# Reviewing a minibinder interface on RbcX

A protein surface built largely from small, nonpolar side chains poses an awkward problem: a binder must fit it closely enough to exclude water, while accommodating the polar groups in and around it. The site considered here, on the RuBisCO chaperone RbcX from Cyanobacteriota, combines a helical face rich in alanine and leucine with tyrosines, a threonine and scattered charges.

Target sequence: MDLKRVAKDAAKTLSSYMTYQALRVVMEQLSETDPPQSLWLHGFSSKISVQDGEAFIRALLQEKQDLAFRIMTVRQHLAEEVADYLPEMVRAAIQQSNMEHRRQHLERITQLTVSEPPSSSEQPTDSES

Starting binder, 63 residues: HKSKAEIRREVLELVRKIEPKAGKYPEAYELAKAFLRIVDLSEDPGVWRIFLRTVEELYEAIQ

A model of the two together, with the target as the first chain:
């Protein structure tokens, strides 16, 4: 087994753990302020594996962008609080990934409003008849 | 079905086996220590088991 790949997967596991902790923090906060949204987020998280934290964030961005941004902010904050034992490469990767998620989400929204019809209004045309 | 104490002990043993190799494999050692610390902090058995497996893989990779 290749050490470089195993170490990379281990670092990804740590960053996904930080995402999972952030999810729990946000769900707990919502249980006090917006119980229906807390319940929704709990159900969503049971359908999407949190072992891949980046895939979880991408999926949540499609459904509830405000919750996704909140989880990203919380996971970065948590990573800074535990920097004494979290490898610097993992903390930096979380920060960089949050920036990239925000950038790509903005590009996606801008691309949809400028270059394509909204997907909810797009209808397949019968071009084969 | 392992308890938290048993999983923590297994992770600690692996970290101690990795420690003599930290000079050659410092990233593996740093990662393994982080997993051990977080096992202590987590109450989720799924997290404990994933972390144990991950540290096992790190140890096998430096053999």

The binder's second and third helices lie against the target helix that runs from L3 to Y20, and its second helix also meets a target loop at Y85 and P87. All structures and binding outcomes here are computed, not measured. Each candidate makes one or two replacements in the incumbent, the best design so far, and is compared with it.

## The second helix and its flanking loops

Candidate 1 combines Y25D and E27F. In the starting binder, loop residue Y25 rests on target L3, while E27, in the second helix, grazes target M89. Predicted affinity is far lower, and the starting design remains the incumbent. The model cannot place this candidate reliably, so there are no contacts to show which replacement is responsible.

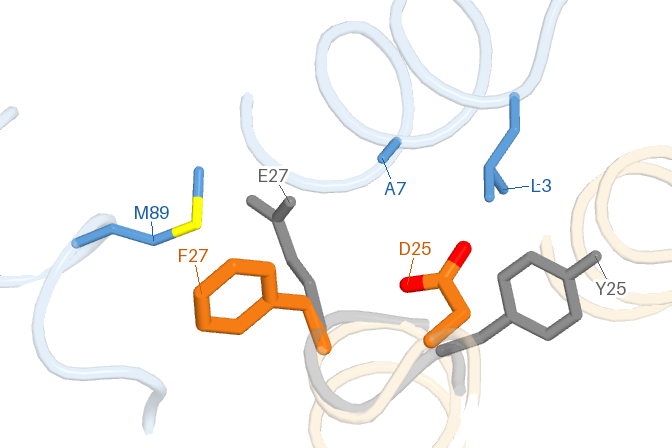
Y25D and E27F, laid onto the earlier design's pose near target L3, A7 and M89, with old side chains in gray, new ones in orange and target residues in blue. Only one of the repeated predictions is pictured each time, with dashes for its possible hydrogen bonds; some don't hold up in repeat predictions, and the text doesn't count them.

Candidate 2 makes A34V and I38N in the second helix, where A34 touches target P87 and I38 lies against target Y17 and Y85. By the model, it is much less likely to bind, and neither replacement is kept. No dependable complex emerges. Valine may crowd the proline, or asparagine may bury an unsatisfied amide, and both are relatively poor helix formers.

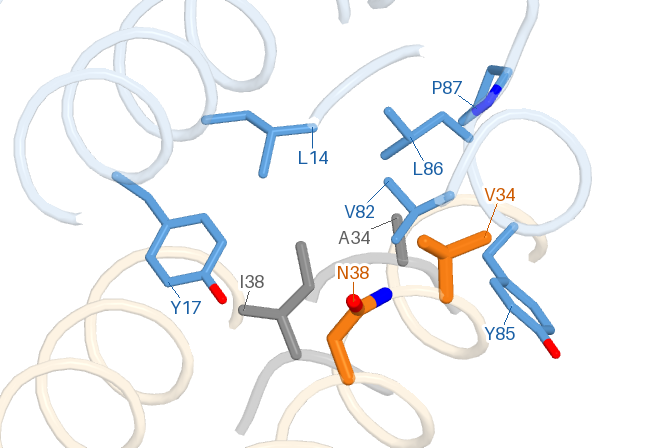
A34V and I38N among target L14, Y17, Y85 and P87.

Candidate 3 carries D44L, at a loop position whose aspartate hydrogen-bonds to target Y20. Predicted binding is essentially unchanged, so D44 stays. Leucine settles against the same tyrosine, while binder F51 loses contact with target L14. A nonpolar contact seems able to stand in for the hydrogen bond, with no net advantage.

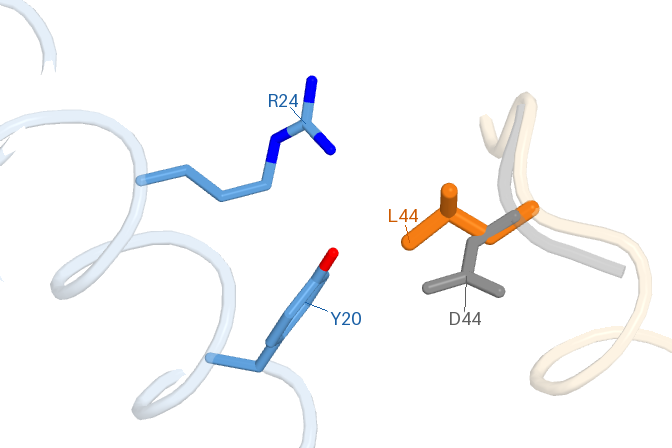
D44L beside target Y20 and R24.

## The target's helical face and its borders

Candidate 4 introduces T54R in the third helix, where threonine sits against target A10. Predicted affinity is far higher, and this becomes the incumbent. R54 lies along target T13 and hydrogen-bonds to it, although binder D44 loses its bond to target Y20 and binder L58 leaves target A10. The gain plausibly comes from a long side chain that reaches the threonine while bringing positive charge near target D9.

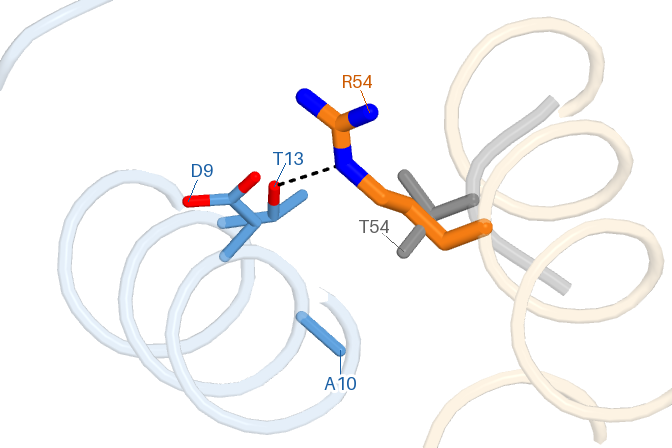
T54R with target D9, A10 and T13.

Candidate 5 pairs E57S with L58Y, further along the third helix. E57 only brushes target M1 and V6, whereas L58 fits against that valine. The pair is predicted to bind far worse and is dropped. Without a trustworthy bound structure the cause is uncertain: tyrosine may be too bulky for the leucine's space, and serine may weaken the helix.

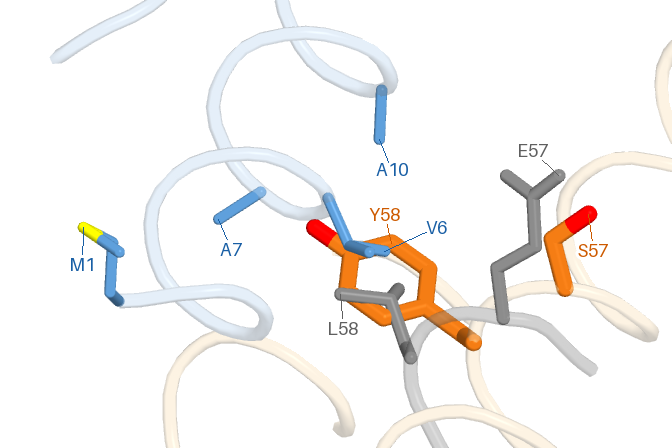
E57S and L58Y near target M1, V6, A7 and A10.

Candidate 6 makes R54E, reversing the charge of the side chain that contacts and hydrogen-bonds to target T13. Predicted binding is sharply reduced, and R54 is retained. Glutamate also bonds to T13 and touches target A10, but binder E30, L31 and F35 lose contacts with target P87, A10 and T13, respectively. The hydrogen bond alone therefore seems insufficient to explain arginine's advantage. Charge is the likelier distinction, since target D9 would repel a nearby carboxylate.

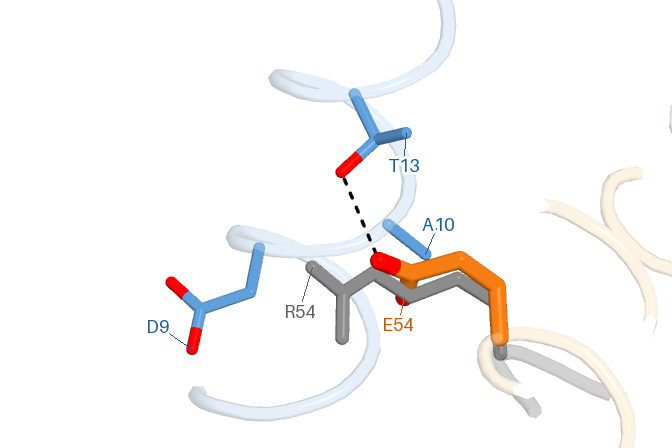
R54E with target D9, A10 and T13.

Candidate 7 brings together F35W and E57A. F35, in the second helix, covers target A10, T13 and L14, while E57 has only glancing contact with target M1 and V6. The model rates it far less likely to bind, so the incumbent stands. No reliable binding arrangement is found. The larger indole may overfill a closely fitted space, though its effect cannot be separated from that of E57A.

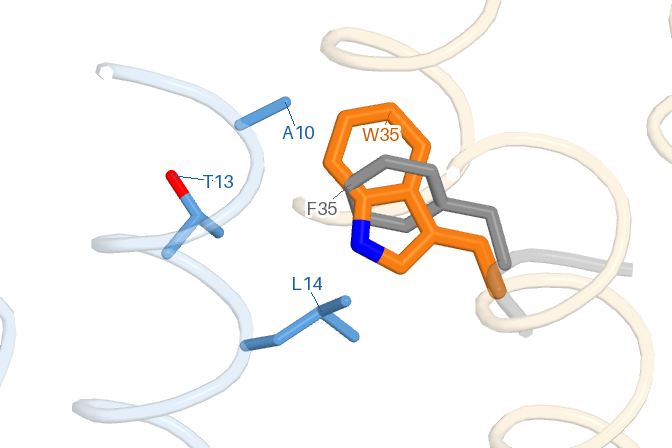
F35W against target A10, T13 and L14.

Candidate 8 adds aromatic rings through L41F and A61Y. L41 leans on target Y85, and A61, near the binder's C terminus, meets target L3 and V6. Predicted affinity is much lower, and both replacements are discarded. The new side chains keep those partners, and Y61 also reaches target D2, so the contacts do not explain the loss. One or both rings may fit only with strain.

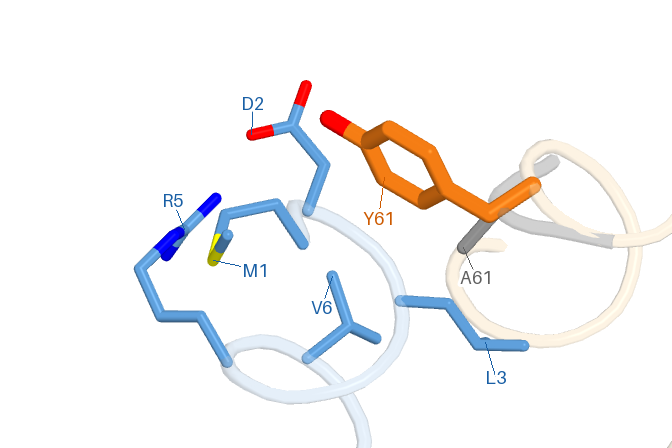
A61Y near target M1, D2, L3, R5 and V6.

Candidate 9 combines E27A and I62K. In the incumbent, E27 lies against target M89 and I62 against target L3. Predicted binding is greatly reduced, leaving the incumbent in place. The model gives no convincing complex. Putting a charged lysine where isoleucine meets a leucine is a plausible cost, but shortening residue 27 may also contribute.

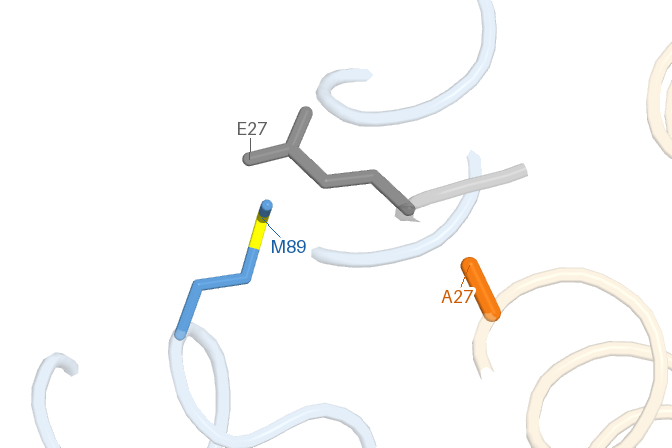
E27A beside target M89.

Candidate 10 takes Y25D alone, removing the ring that rests on target L3. It is predicted to bind about as well as the incumbent, and Y25 stays. Aspartate still touches L3 and forms a salt bridge with target K4, while binder L58 gains contact with target A7. This tolerance points toward E27F as the problem in candidate 1, although that candidate also lacks R54.

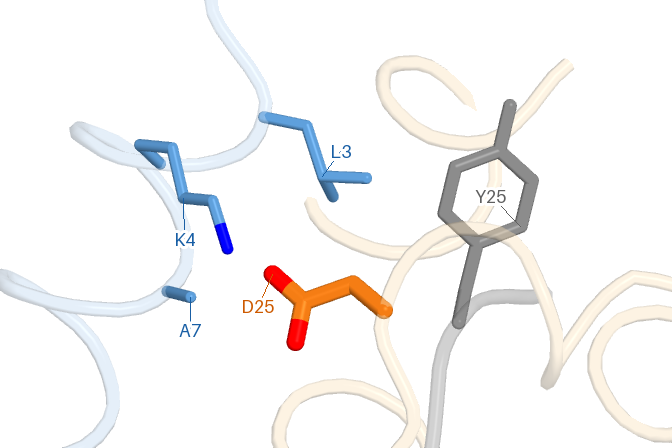
Y25D with target L3, K4 and A7.

## Around the target's tyrosines

Candidate 11 places V47W early in the third helix, where the incumbent's valine touches target Y17. Predicted binding is improved, and the candidate takes over as incumbent. Tryptophan spreads across target S16, Y17, Y20, V50 and Q51. Nearby, binder S42 meets target Y17, binder I50 meets target Q51, and binder D44 regains its hydrogen bond to target Y20. The broader coverage probably outweighs the contacts that binder E30 and F51 lose with target P87 and L14, respectively.

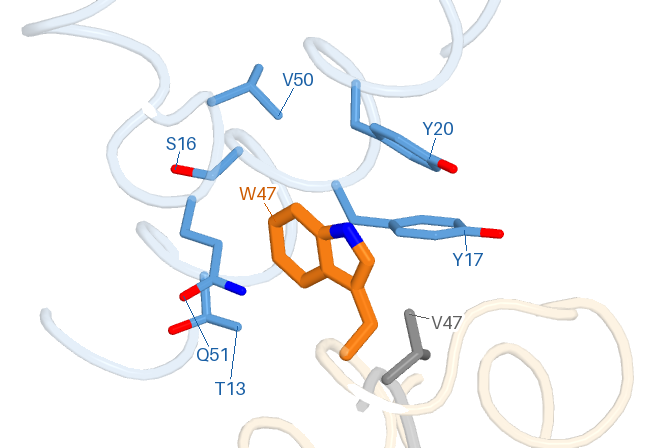
V47W among target S16, Y17, Y20, V50 and Q51.

Candidate 12 makes I38A and L41E. I38 contacts target Y17 and Y85, and L41 also rests on Y85. Predicted affinity is higher, and both replacements pass into the incumbent. Alanine still reaches both tyrosines, while glutamate keeps the Y85 contact and adds a hydrogen bond to it. Binder A34 gains target Y85 but loses target L14, and binder L31 loses target A11. Less bulk may let the helix settle closer, and a polar partner may suit the tyrosine, but neither replacement can be credited alone.

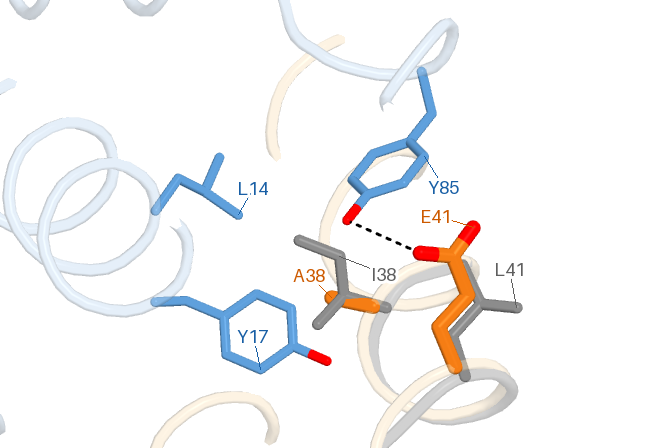
I38A and L41E with target L14, Y17 and Y85.

Candidate 13 carries E41T, replacing the glutamate that touches and hydrogen-bonds to target Y85. Predicted affinity holds about level, so E41 remains. Threonine bonds instead to target Y17, including through the backbone, and binder S42 adds a backbone bond to that tyrosine. Binder L31 recovers target A11, while the bond from binder D44 to target Y20 disappears. The two polar arrangements appear roughly equivalent.

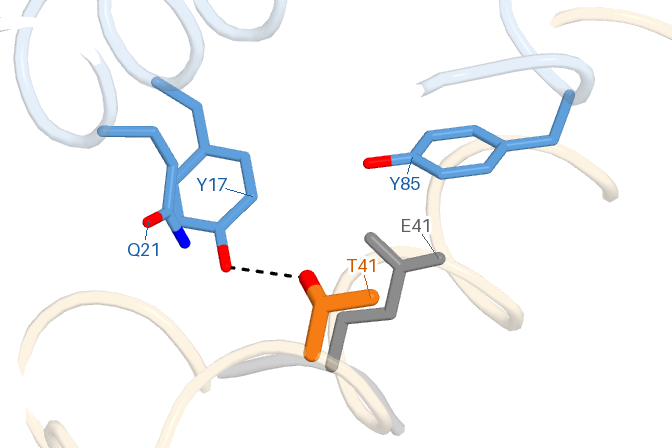
E41T near target Y17, Q21 and Y85.

## The charged rim and neighboring helix positions

Candidate 14 reverses a charge with E27K, where glutamate lies against target M89. By the model it is about equally likely to bind, and it is not adopted. Lysine only skims the methionine, and binder L31 loses contact with target P87. The sign of the charge seems unimportant here, at least for long, flexible side chains.

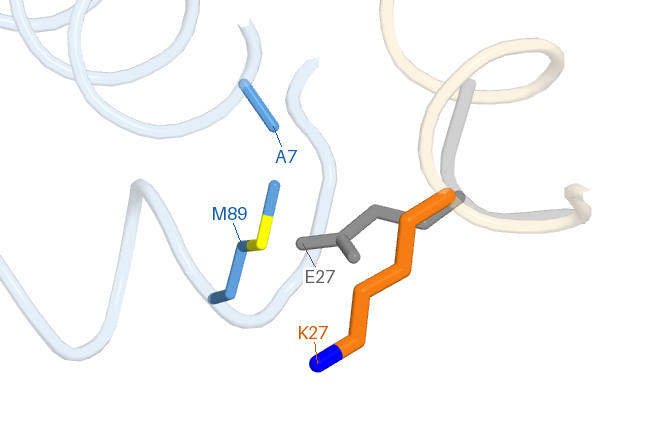
E27K near target A7 and M89.

Candidate 15 makes R49E, at a third-helix position with no persistent target contact. Predicted binding is effectively unchanged, and R49 stays. Glutamate likewise finds no partner, though binder D44 loses its bond to target Y20. The contrast with R54E suggests that the location of a charge matters more than the binder's net charge.

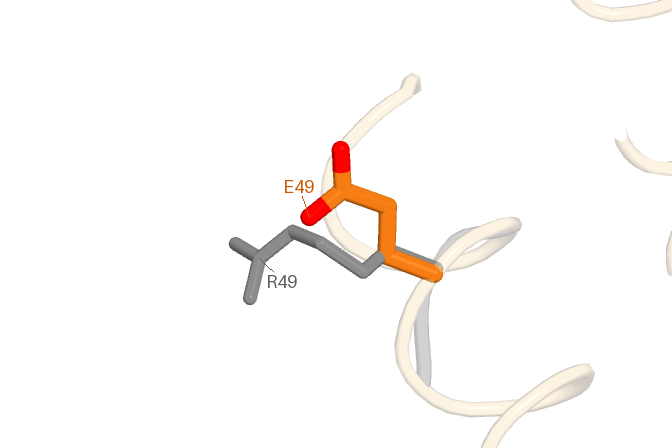
R49E, with no target residue close enough to be drawn.

Candidate 16 joins R54K with E57G. R54 contacts and hydrogen-bonds to target T13, while E57 just grazes target V6. Predicted affinity is about the same, and the incumbent is kept. Lysine stays against T13 and forms a salt bridge with target D9, glycine remains marginal at V6, and binder L31 picks up target A11. This supports the inference that position 54 suits a long, positive side chain, although the two replacements could have offsetting effects.

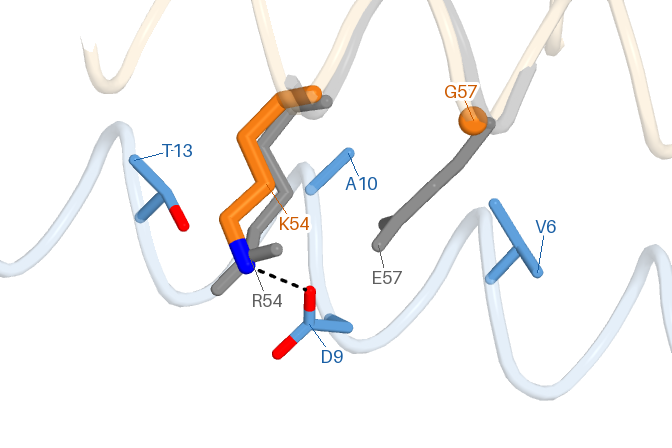
R54K and E57G with target V6, D9, A10 and T13.

Candidate 17 combines A38G and W48Q. A38 touches target Y17 and Y85, whereas W48 has no consistent target partner. The candidate is predicted to bind neither appreciably better nor worse, and is not carried forward. Glycine retains only a faint contact with Y17, glutamine stays off the interface, and binder L31 trades target P87 for A11. Side-chain bulk at position 38 appears dispensable in this background.

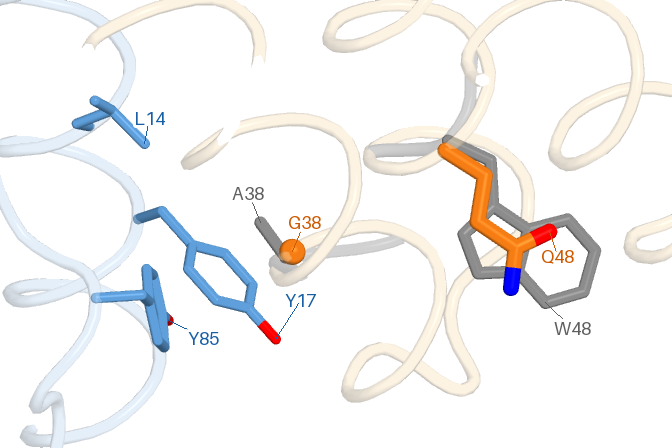
A38G and W48Q, with target L14, Y17 and Y85.

## The interface as a whole

The best design overall is candidate 12, which carries T54R, V47W, I38A and L41E. Its predicted affinity is far higher than that of the starting binder, and its interface is modelled with confidence.

Final sequence: HKSKAEIRREVLELVRKIEPKAGKYPEAYELAKAFLRAVDESEDPGWWRIFLRRVEELYEAIQ

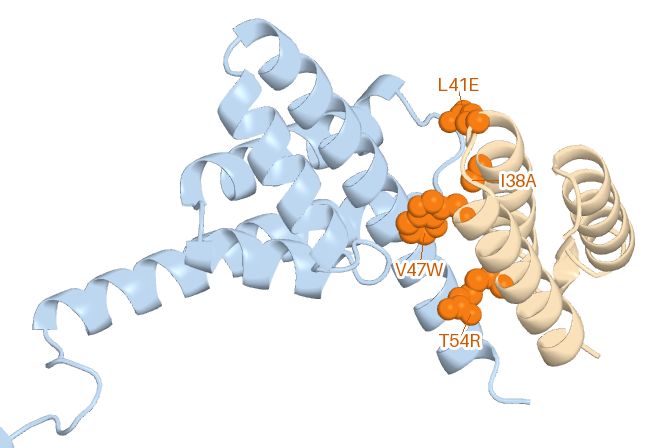
The whole final complex, with the target in pale blue, the binder in pale orange and side chains that differ from the start as orange spheres.

The predictions favor a closely fitted nonpolar surface along the target helix. Binder L31, F35 and F51 cover the stretch from target A7 to Y17, while binder L58, A61 and I62 cover target L3 and V6. On that base, the best-supported gains come from a long, positive side chain at binder position 54, near target D9 and T13, and a broad aromatic one at position 47, against target Y17, Y20 and Q51.

At the target loop, the favored arrangement pairs a small residue at binder position 38 with a polar one at 41 that can hydrogen-bond to target Y85 or Y17. Alongside them, binder A34 fits against target Y85 and P87, and binder R37 forms a salt bridge with target D84.

Binder positions 25, 27, 44 and 49 each tolerate a change of charge without predicted benefit. The predictions argue most clearly against negative charge at position 54. They also suggest caution with added bulk at 34, 35, 58 or 61, phenylalanine at 27 or 41, asparagine at 38 and lysine at 62, although each of those warnings rests on paired replacements.